Fitting a nanobody to a nucleotidyl transferase domain

How does a protein grip a surface where charged and aromatic side chains lie side by side? Charges need partners to make up for the water they lose, while rings need something to lie against. That is the problem posed by this site on our target, a polymerase nucleotidyl transferase domain-containing protein.

Here is the target sequence: MAMTEEGLIEEAGRRLTAAAPDADIILFGSRARGEARPDSDLDLLVIEPDFARRGEEYGRLRKELRGLDVAIDLVIYRRREAEEWGDVPGSFLNRVLGEGRVLAGT

And here is the starting nanobody: QVQLVESGGGLVQPGGSLRLSCAASGFSFGLYSLYSMGWFRQAPGQGLEAVAAISDDGSSTYYADSVKGRFTISRDNSKNTLYLQMNSLRAEDTAVYYCAASPGPFGTNPSDYAYWGQGTLVTVSS

Here is the predicted structure of the unmutated complex.
Amino acid sequence: MAMTEEGLIEEAGRRLTAAAPDADIILFGSRARGEARPDSDLDLLVIEPDFARRGEEYGRLRKELRGLDVAIDLVIYRRREAEEWGDVPGSFLNRVLGEGRVLAGT
Amino acid sequence: QVQLVESGGGLVQPGGSLRLSCAASGFSFGLYSLYSMGWFRQAPGQGLEAVAAISDDGSSTYYADSVKGRFTISRDNSKNTLYLQMNSLRAEDTAVYYCAASPGPFGTNPSDYAYWGQGTLVTVSS
């Protein structure tokens, strides 16, 4: 059964929250701007309090998103990195915080 | 499967130049442009050293002090490719050079990079 766009967004958010319950989860890119095409990627930013190794954490979260019928772009930041980069004009995080929709957060 | 493949290594005399390329494949359409990229190197018997890094859109870069002014990192997101232009090469630049991709900000810590190439050998010798 193919999910709706909103159903895919909601399910991705649910899986990431289950795997990283203290994270902020932010939708960005074309779907957050309302410019998405049916084949657009699902662009997700995860901000966690901390993690030891970004590469391993990325793999852990990526695994939880397997099976969704959409191409998923996943980017992860530690909270201190998000605080450091969020106000830097031109940075990725500055761009995302300007356009993103919060799917989950504490 | 995401794969990073380096090329352009070889034997060069001191003072010479090489251009390394890193071809990325297996990213979902458009995904490469979201990753920060870096070049690391490892000389025999040494740990990994960060050489240069570049933000997802190319607007920010990092260079190790030992390569500043001699090396230039760049990327072409339309071709899913990362480059390292290496000029004024020295014997101490001899190493295996690795391309790496970070799903977050670039940095000098290898553990923050999720994807790694197999490496390409650069030998600078008379």
């Amino acid at each position: 059964m193919a999910m709706t766009e909103e159903g895919l967004i909601e399910e991705a958010g649910r899986r990431l929250t289950a795997a990283a319950p203290d994270a902020d989860i932010i939708l960005f890119g074309s779907r957050a701007r309302g410019e998405a095409r049916p084949d657009s990627d699902l662009d997700l930013l995860v901000i966690e309090p901390d993690f030891a190794r970004r590469g391993e954490e990325y793999g852990r979260l990526r695994k939880e998103l397997r099976g969704l019928d959409v191409a998923i772009d996943l980017v992860i930041y530690r909270r201190r990195e998000a605080e450091e980069w969020g106000d830097v004009p031109g940075s990725f995080l500055n761009r995302v915080l300007g356009e993103g929709r919060v799917l989950a957060g504490t | 499967q995401v794969q990073l493949v380096e090329s352009g290594g070889g034997l060069v005399q001191p003072g010479g130049s090489l251009r390394l390329s890193c071809a990325a494949s297996g990213f979902s359409f458009g995904l490469y442009s979201l990753y920060s990229m870096g070049w690391f190197r490892q000389a025999p018997g040494q740990g990994l050293e960060a050489v240069a890094a570049i933000s997802d859109d190319g607007s920010s870069t990092y260079y190790a002090d030992s390569v500043k002014g001699r090396f230039t990192i760049s990327r072409d997101n339309s071709k899913n490719t990362l480059y390292l232009q290496m000029n004024s090469l020295r014997a101490e630049d001899t190493a295996v050079y690795y391309c790496a991709a970070s799903p977050g900000p670039f940095g000098t810590n290898p553990s923050d990079y999720a994807y790694w190439g197999q490496g390409t050998l650069v030998t600078v010798s008379s």

The structures and binding effects all come from model predictions, so experiments might tell a different story. Residues are numbered sequentially along each chain, without an antibody scheme. Each step mutates the best binder so far, which we call the template.

We begin with Pro105→Asn in CDR3, where the proline rests against the target's Arg54, Tyr77, Glu81 and Trp85. The predicted interface is much less stable, and the variant finds no reliable binding position. A flexible, polar residue is probably a poor substitute for the compact ring.

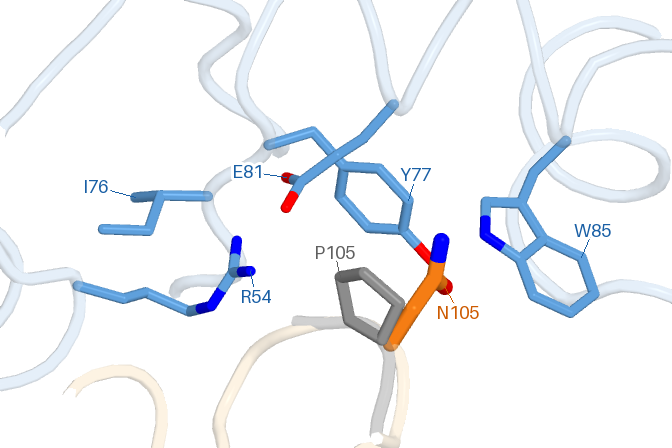
Pro105→Asn overlaid on the template's pose, with the old side chain gray, the new one orange, and target Arg54, Tyr77, Glu81 and Trp85 blue. In every panel, a dashed line is a polar contact in that particular model; the text goes by what most predictions agree on, which may be fewer bonds.

Next is Tyr35→Trp in CDR1, where the tyrosine hydrogen-bonds to target Tyr58. With this mutation, the binder is expected to bind much more strongly, and it becomes the template. Trp35 packs against that same tyrosine, suggesting that a broad ring is worth more here than the hydrogen bond. Among other shifts, binder Tyr115 also loses its hydrogen bond to target Tyr58, and binder Ser28 gains one to target Asp73.

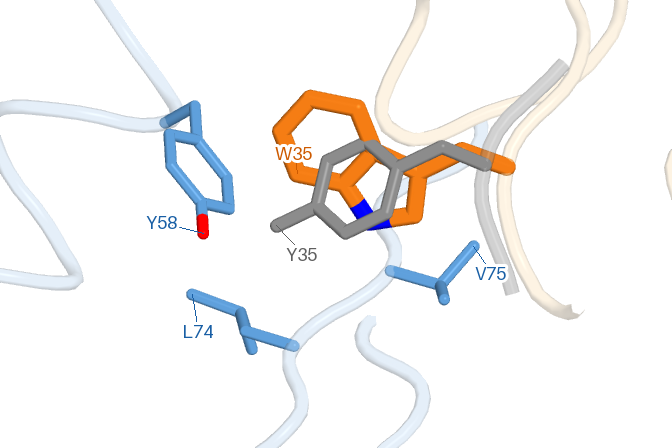
Tyr35→Trp with target Tyr58, Leu74 and Val75.

Ser111→Arg changes a CDR3 residue that lies against target Arg53 and makes a backbone hydrogen bond with target Arg54. The mutation is predicted to reduce affinity sharply. Both contacts survive, but the new positive charge sits close to that of target Arg53, so repulsion is the likely cost.

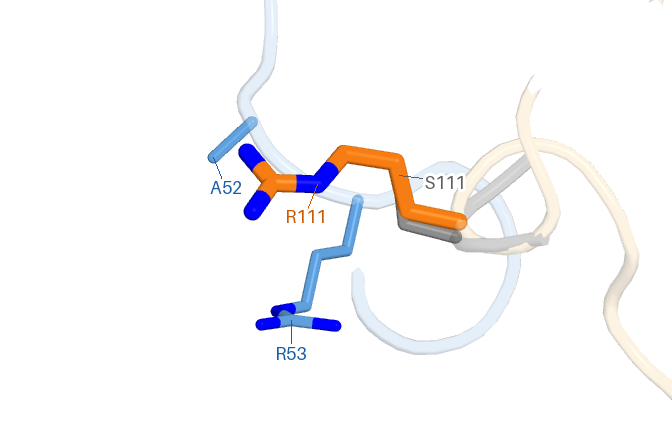
Ser111→Arg with target Ala52 and Arg53.

Pro105→Leu returns to the proline, which now touches target Arg54, Tyr77 and Glu81. Following this mutation, the modelled complex is much less stable and has no dependable geometry. Since neither a polar nor a hydrophobic replacement serves, proline's shape and stiffness seem to be what matter.

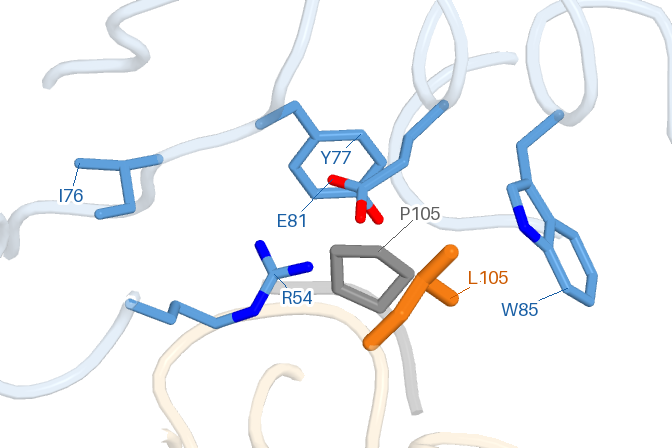
Pro105→Leu with target Arg54, Tyr77, Glu81 and Trp85.

In CDR1, Ser28→Ile replaces the serine that hydrogen-bonds to target Asp73. The computed interface is less stable. Isoleucine only grazes target Asp41, Ala71 and Asp73, although binder Phe29 now settles against the first two. This acidic patch probably prefers a hydrogen-bond donor.

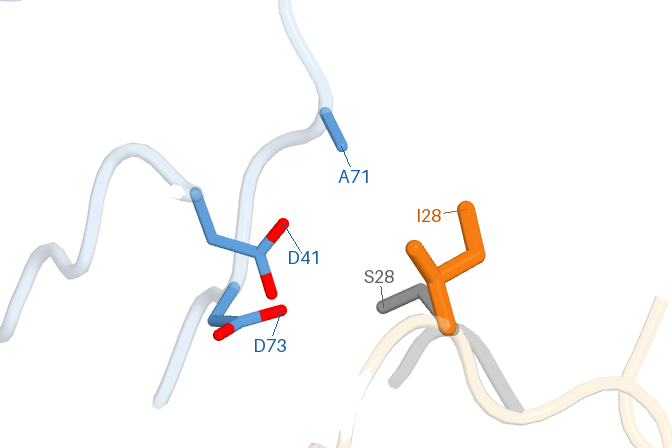
Ser28→Ile with target Asp41, Ala71 and Asp73.

Ser102→Gly trims a CDR3 residue that just brushes target Arg54. So altered, the binder is predicted to bind much less strongly, and it cannot be placed with confidence. That faint contact does not explain the loss; perhaps glycine loosens the loop.

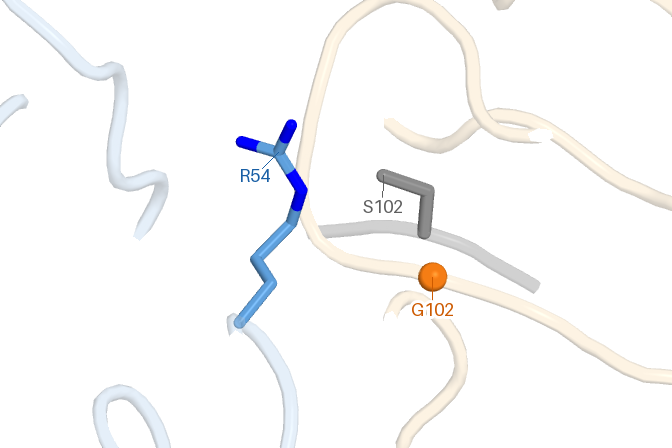
Ser102→Gly with target Arg54.

Phe106→Gly removes a CDR3 ring that leans on target Trp85. The predicted effect is a large drop in affinity. Glycine keeps no lasting contact, and binder Asp56 and Ser60 come away from target Phe92 and Trp85, respectively. New backbone hydrogen bonds nearby apparently cannot replace the packing.

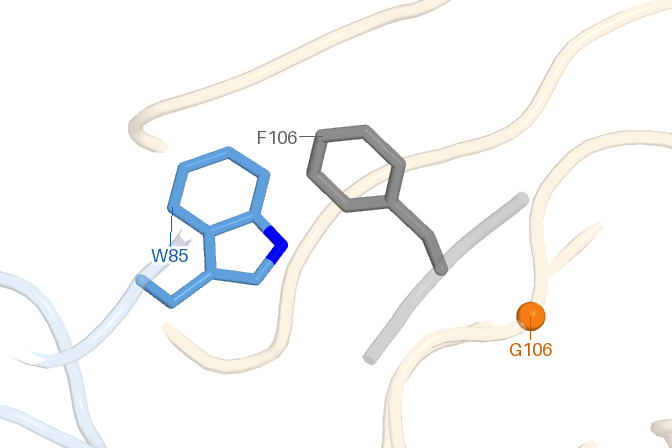
Phe106→Gly with target Trp85.

Now take Trp35→Tyr/Ser102→Thr/Asp112→Glu. Trp35 lies on target Tyr58, Ser102 skims target Arg54, and Asp112, in CDR3, forms salt bridges with target Arg54 and Arg78. After these mutations, the computed complex is far less stable, with no clear binding mode. Undoing the tryptophan may contribute, but this step cannot separate the three effects.

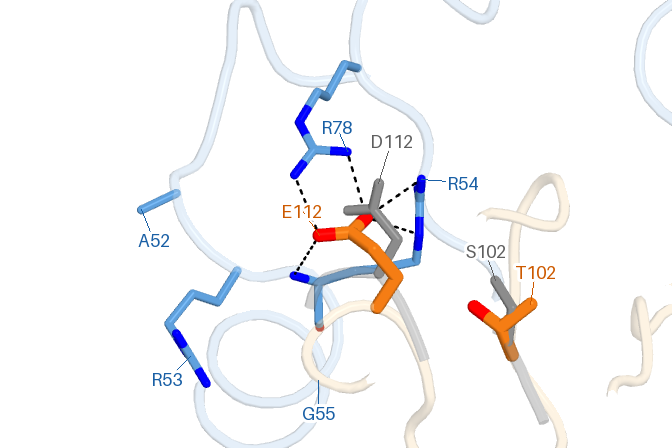
Ser102→Thr/Asp112→Glu with target Arg53, Arg54, Gly55 and Arg78.

Ser28→Lys/Asp56→Met/Tyr115→Met spans all three loops. The old residues respectively hydrogen-bond to the target's Asp73, touch its Phe92 while pairing with its Arg95, and rest on its Tyr58. The modelled interface is much less stable. Lys28 meets target Asp41 and Ala71 without a salt bridge, Met56 keeps only the packing, and Met115 has no steady partner. Binder Asp57 also loses target Arg95, and packing on target Trp85 weakens, so the cause may be shared.

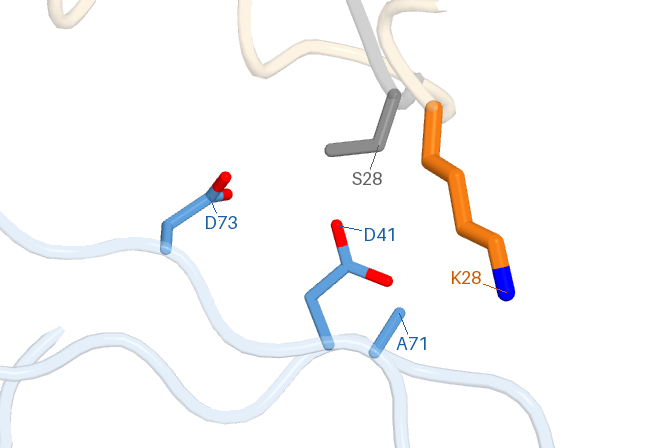
Ser28→Lys with target Asp41, Ala71 and Asp73.

Pro103→Trp alters a CDR3 proline that nestles against target Arg54 and Tyr58 and makes a backbone hydrogen bond with target Ile76. This binder is expected to bind far less strongly. No convincing pose emerges, plausibly because the indole is too large for the space.

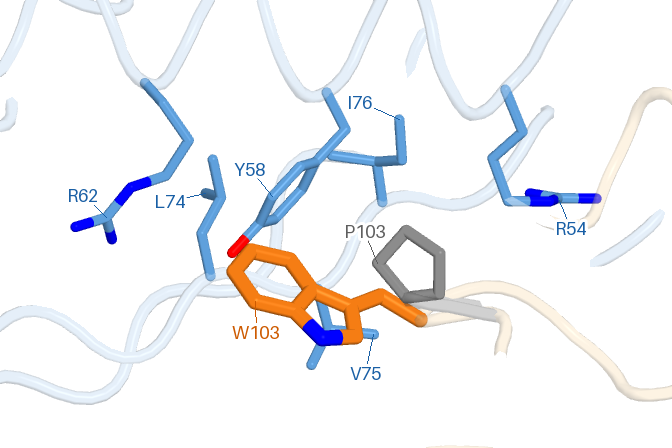
Pro103→Trp overlaid on the template's pose, with target Arg54, Tyr58 and Ile76.

Asp112→Glu now comes alone. Besides its salt bridges, the aspartate makes a backbone hydrogen bond to target Arg54 and lies near target Glu81. The mutation lowers predicted affinity. Glutamate keeps both salt bridges, but that hydrogen bond goes, as does the one from binder Ser28 to target Asp73. The extra methylene may shift how the binder sits.

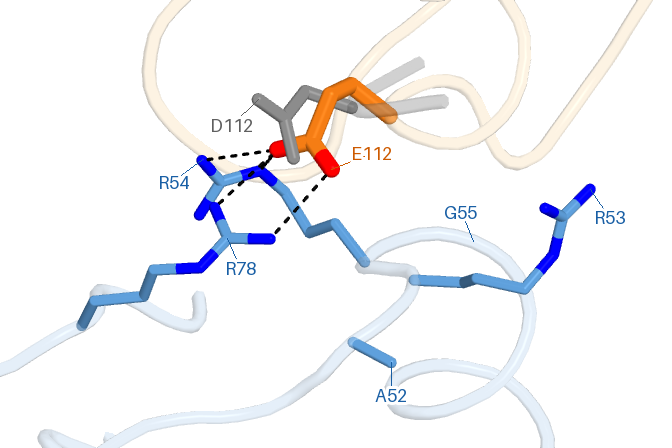
Asp112→Glu with target Arg53, Arg54, Gly55 and Arg78.

Asp112→Gln puts a neutral amide in place of the same partner of target Arg54 and Arg78. Afterward, the modelled complex is much less stable and its arrangement uncertain. Glutamine is about the size of glutamate, so the larger loss points to the missing charge.

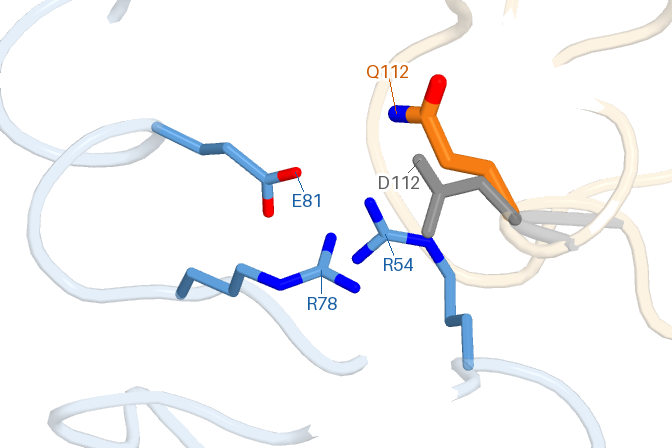
Asp112→Gln overlaid on the template's pose, with target Arg54, Arg78 and Glu81.

Consider Ser28→Arg/Phe29→Thr/Asp57→Glu. Ser28 hydrogen-bonds to target Asp73, Phe29 lightly touches target Asp41 and Asp73, and Asp57, in CDR2, pairs with target Arg95. This variant is predicted to bind more strongly, and all three mutations enter the template. Arg28 forms salt bridges with both target aspartates and hydrogen-bonds to the backbone of target Ile72, despite approaching target Arg62. Thr29 makes little contact, and Glu57 keeps the existing salt bridge. The new charge pairing is a reasonable explanation, but no mutation is isolated.

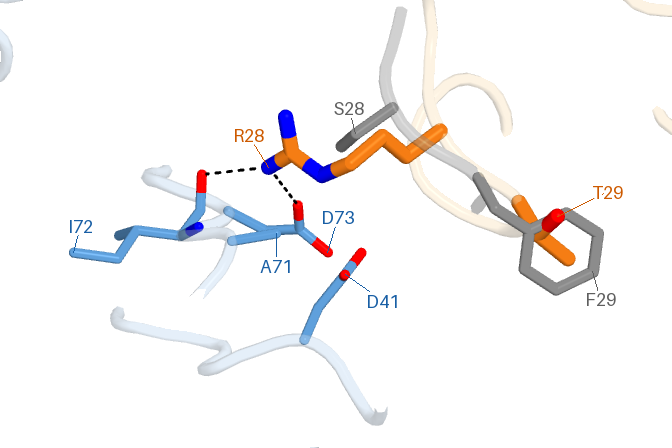
Ser28→Arg/Phe29→Thr with target Asp41, Ala71, Ile72 and Asp73.

In Glu57→Tyr/Gly104→Lys/Tyr113→Arg, the old glutamate pairs with target Arg95, while in CDR3 the glycine skims target Arg54, Val75, Ile76 and Tyr77, and the tyrosine grazes target Gly55. The predicted interface is far less stable, with no settled pose. A lost salt bridge, crowding and added positive charge near the target's arginines could each contribute.

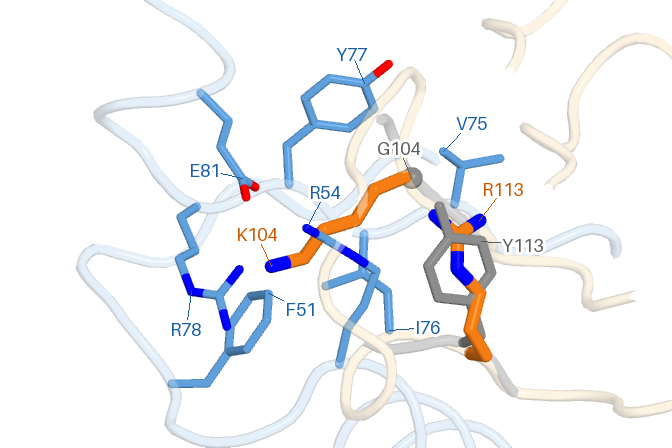
Gly104→Lys/Tyr113→Arg overlaid on the template's pose, with target Arg54, Ile76, Tyr77 and Arg78.

Arg28→Pro/Gly104→Ser/Pro105→Gly replaces the arginine at the target's aspartates, the same glycine, and the proline against target Arg54, Tyr77, Glu81 and Trp85. Following this step, the computed complex is much less stable, and its contacts cannot be trusted. Lost charge pairing and a reshaped CDR3 are both possible causes.

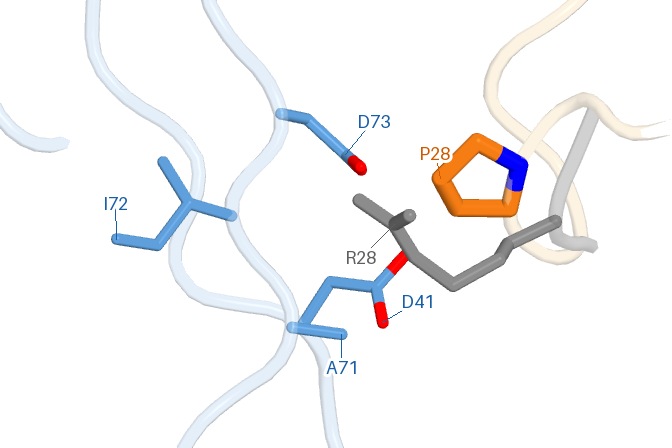
Arg28→Pro overlaid on the template's pose, with target Asp41, Ala71, Ile72 and Asp73.

Asp56→Gln changes a CDR2 residue that forms a salt bridge with target Arg95. The binder is expected to bind more strongly, and it becomes the template. Gln56 hydrogen-bonds to target Tyr77 and lies against target Phe92. Binder Glu57 also leaves the arginine, meeting target Ser91 and the backbone of target Phe92 instead. These close contacts seem to outweigh the salt bridges.

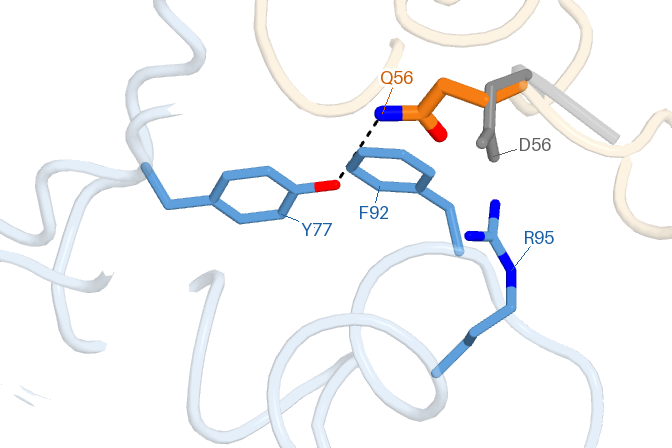
Asp56→Gln with target Tyr77, Phe92 and Arg95.

Gly104→Glu adds a side chain where the loop passes target Arg54 and the strand from Val75 to Tyr77. Predicted affinity falls steeply, and the binder has no well-defined position. Lysine and serine fare similarly here, though alongside other mutations, which suggests that the loop needs glycine's small size or backbone freedom.

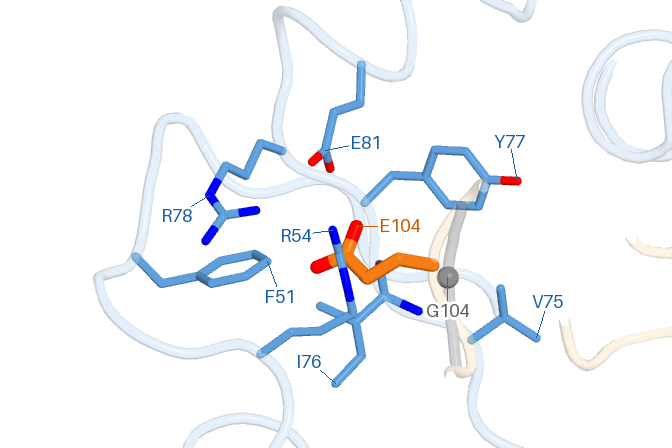
Gly104→Glu overlaid on the template's pose, with target Arg54, Val75, Ile76 and Tyr77.

Leu34→Val shortens a CDR1 side chain that touches target Phe28, Asp73 and Phe92. The modelled complex is about equally stable, and the template keeps leucine. Valine holds both rings and trades target Asp73 for Val75, apparently an even exchange.

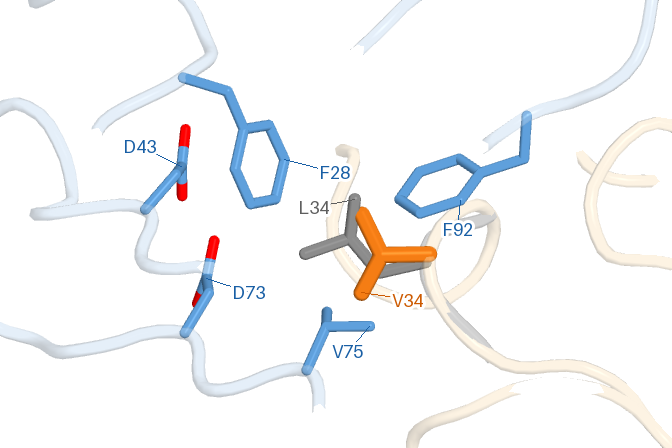
Leu34→Val with target Phe28, Asp73, Val75 and Phe92.

Pro103→Leu revisits the proline against target Arg54, Tyr58 and the Ile76 backbone. The computed interface is much less stable, with no reliable placement. Leucine is smaller than tryptophan, so bulk may be only part of the story; proline probably holds the backbone in shape for its hydrogen bond.

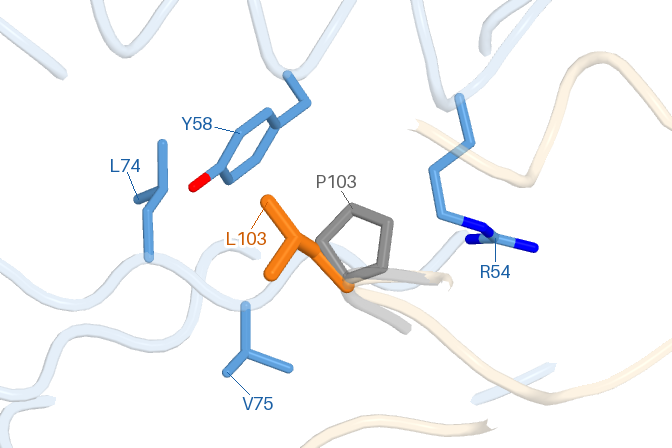
Pro103→Leu overlaid on the template's pose, with target Arg54, Tyr58, Leu74 and Val75.

The best design overall carries Ser28→Arg/Phe29→Thr/Tyr35→Trp/Asp56→Gln/Asp57→Glu and is predicted to bind much more strongly than the starting nanobody, through a confidently modelled interface.

Its sequence is: QVQLVESGGGLVQPGGSLRLSCAASGFRTGLYSLWSMGWFRQAPGQGLEAVAAISQEGSSTYYADSVKGRFTISRDNSKNTLYLQMNSLRAEDTAVYYCAASPGPFGTNPSDYAYWGQGTLVTVSS

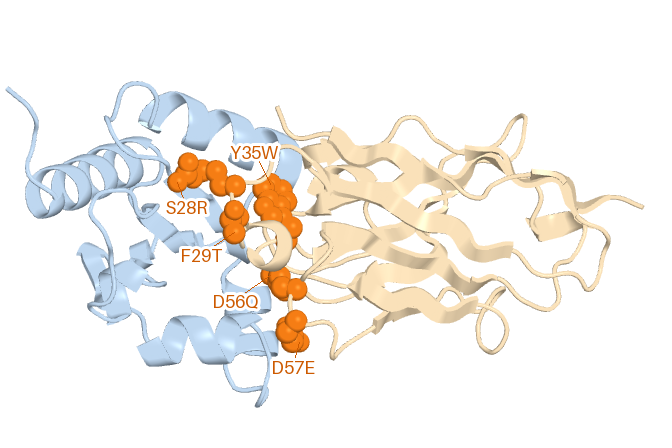
The final complex, with the target pale blue, the binder pale orange, and side chains that differ from the start as orange spheres.

So what does this target want? In the binder's CDR3, the predictions favor keeping Pro103, Gly104 and Pro105 along the target's strand, with Ser102 beside them and Phe106 against target Trp85. They favor a short acid at binder position 112 for target Arg54 and Arg78, and a small neutral residue at 111.

In CDR1, they favor tryptophan at 35 against target Tyr58 and accept either leucine or valine at 34. Arginine at 28 appears to suit the acidic patch around target Asp41, though its predicted gain is shared with binder Thr29 and Glu57. In CDR2, they favor glutamine at 56, reaching target Tyr77 and Phe92.

What they disfavor is replacing the prolines at binder positions 103 and 105, adding a side chain at 104, cutting 102 or 106 down to glycine, lengthening or neutralizing the acid at 112, and bringing a positive charge up to target Arg53 or a purely hydrophobic side chain to binder position 28.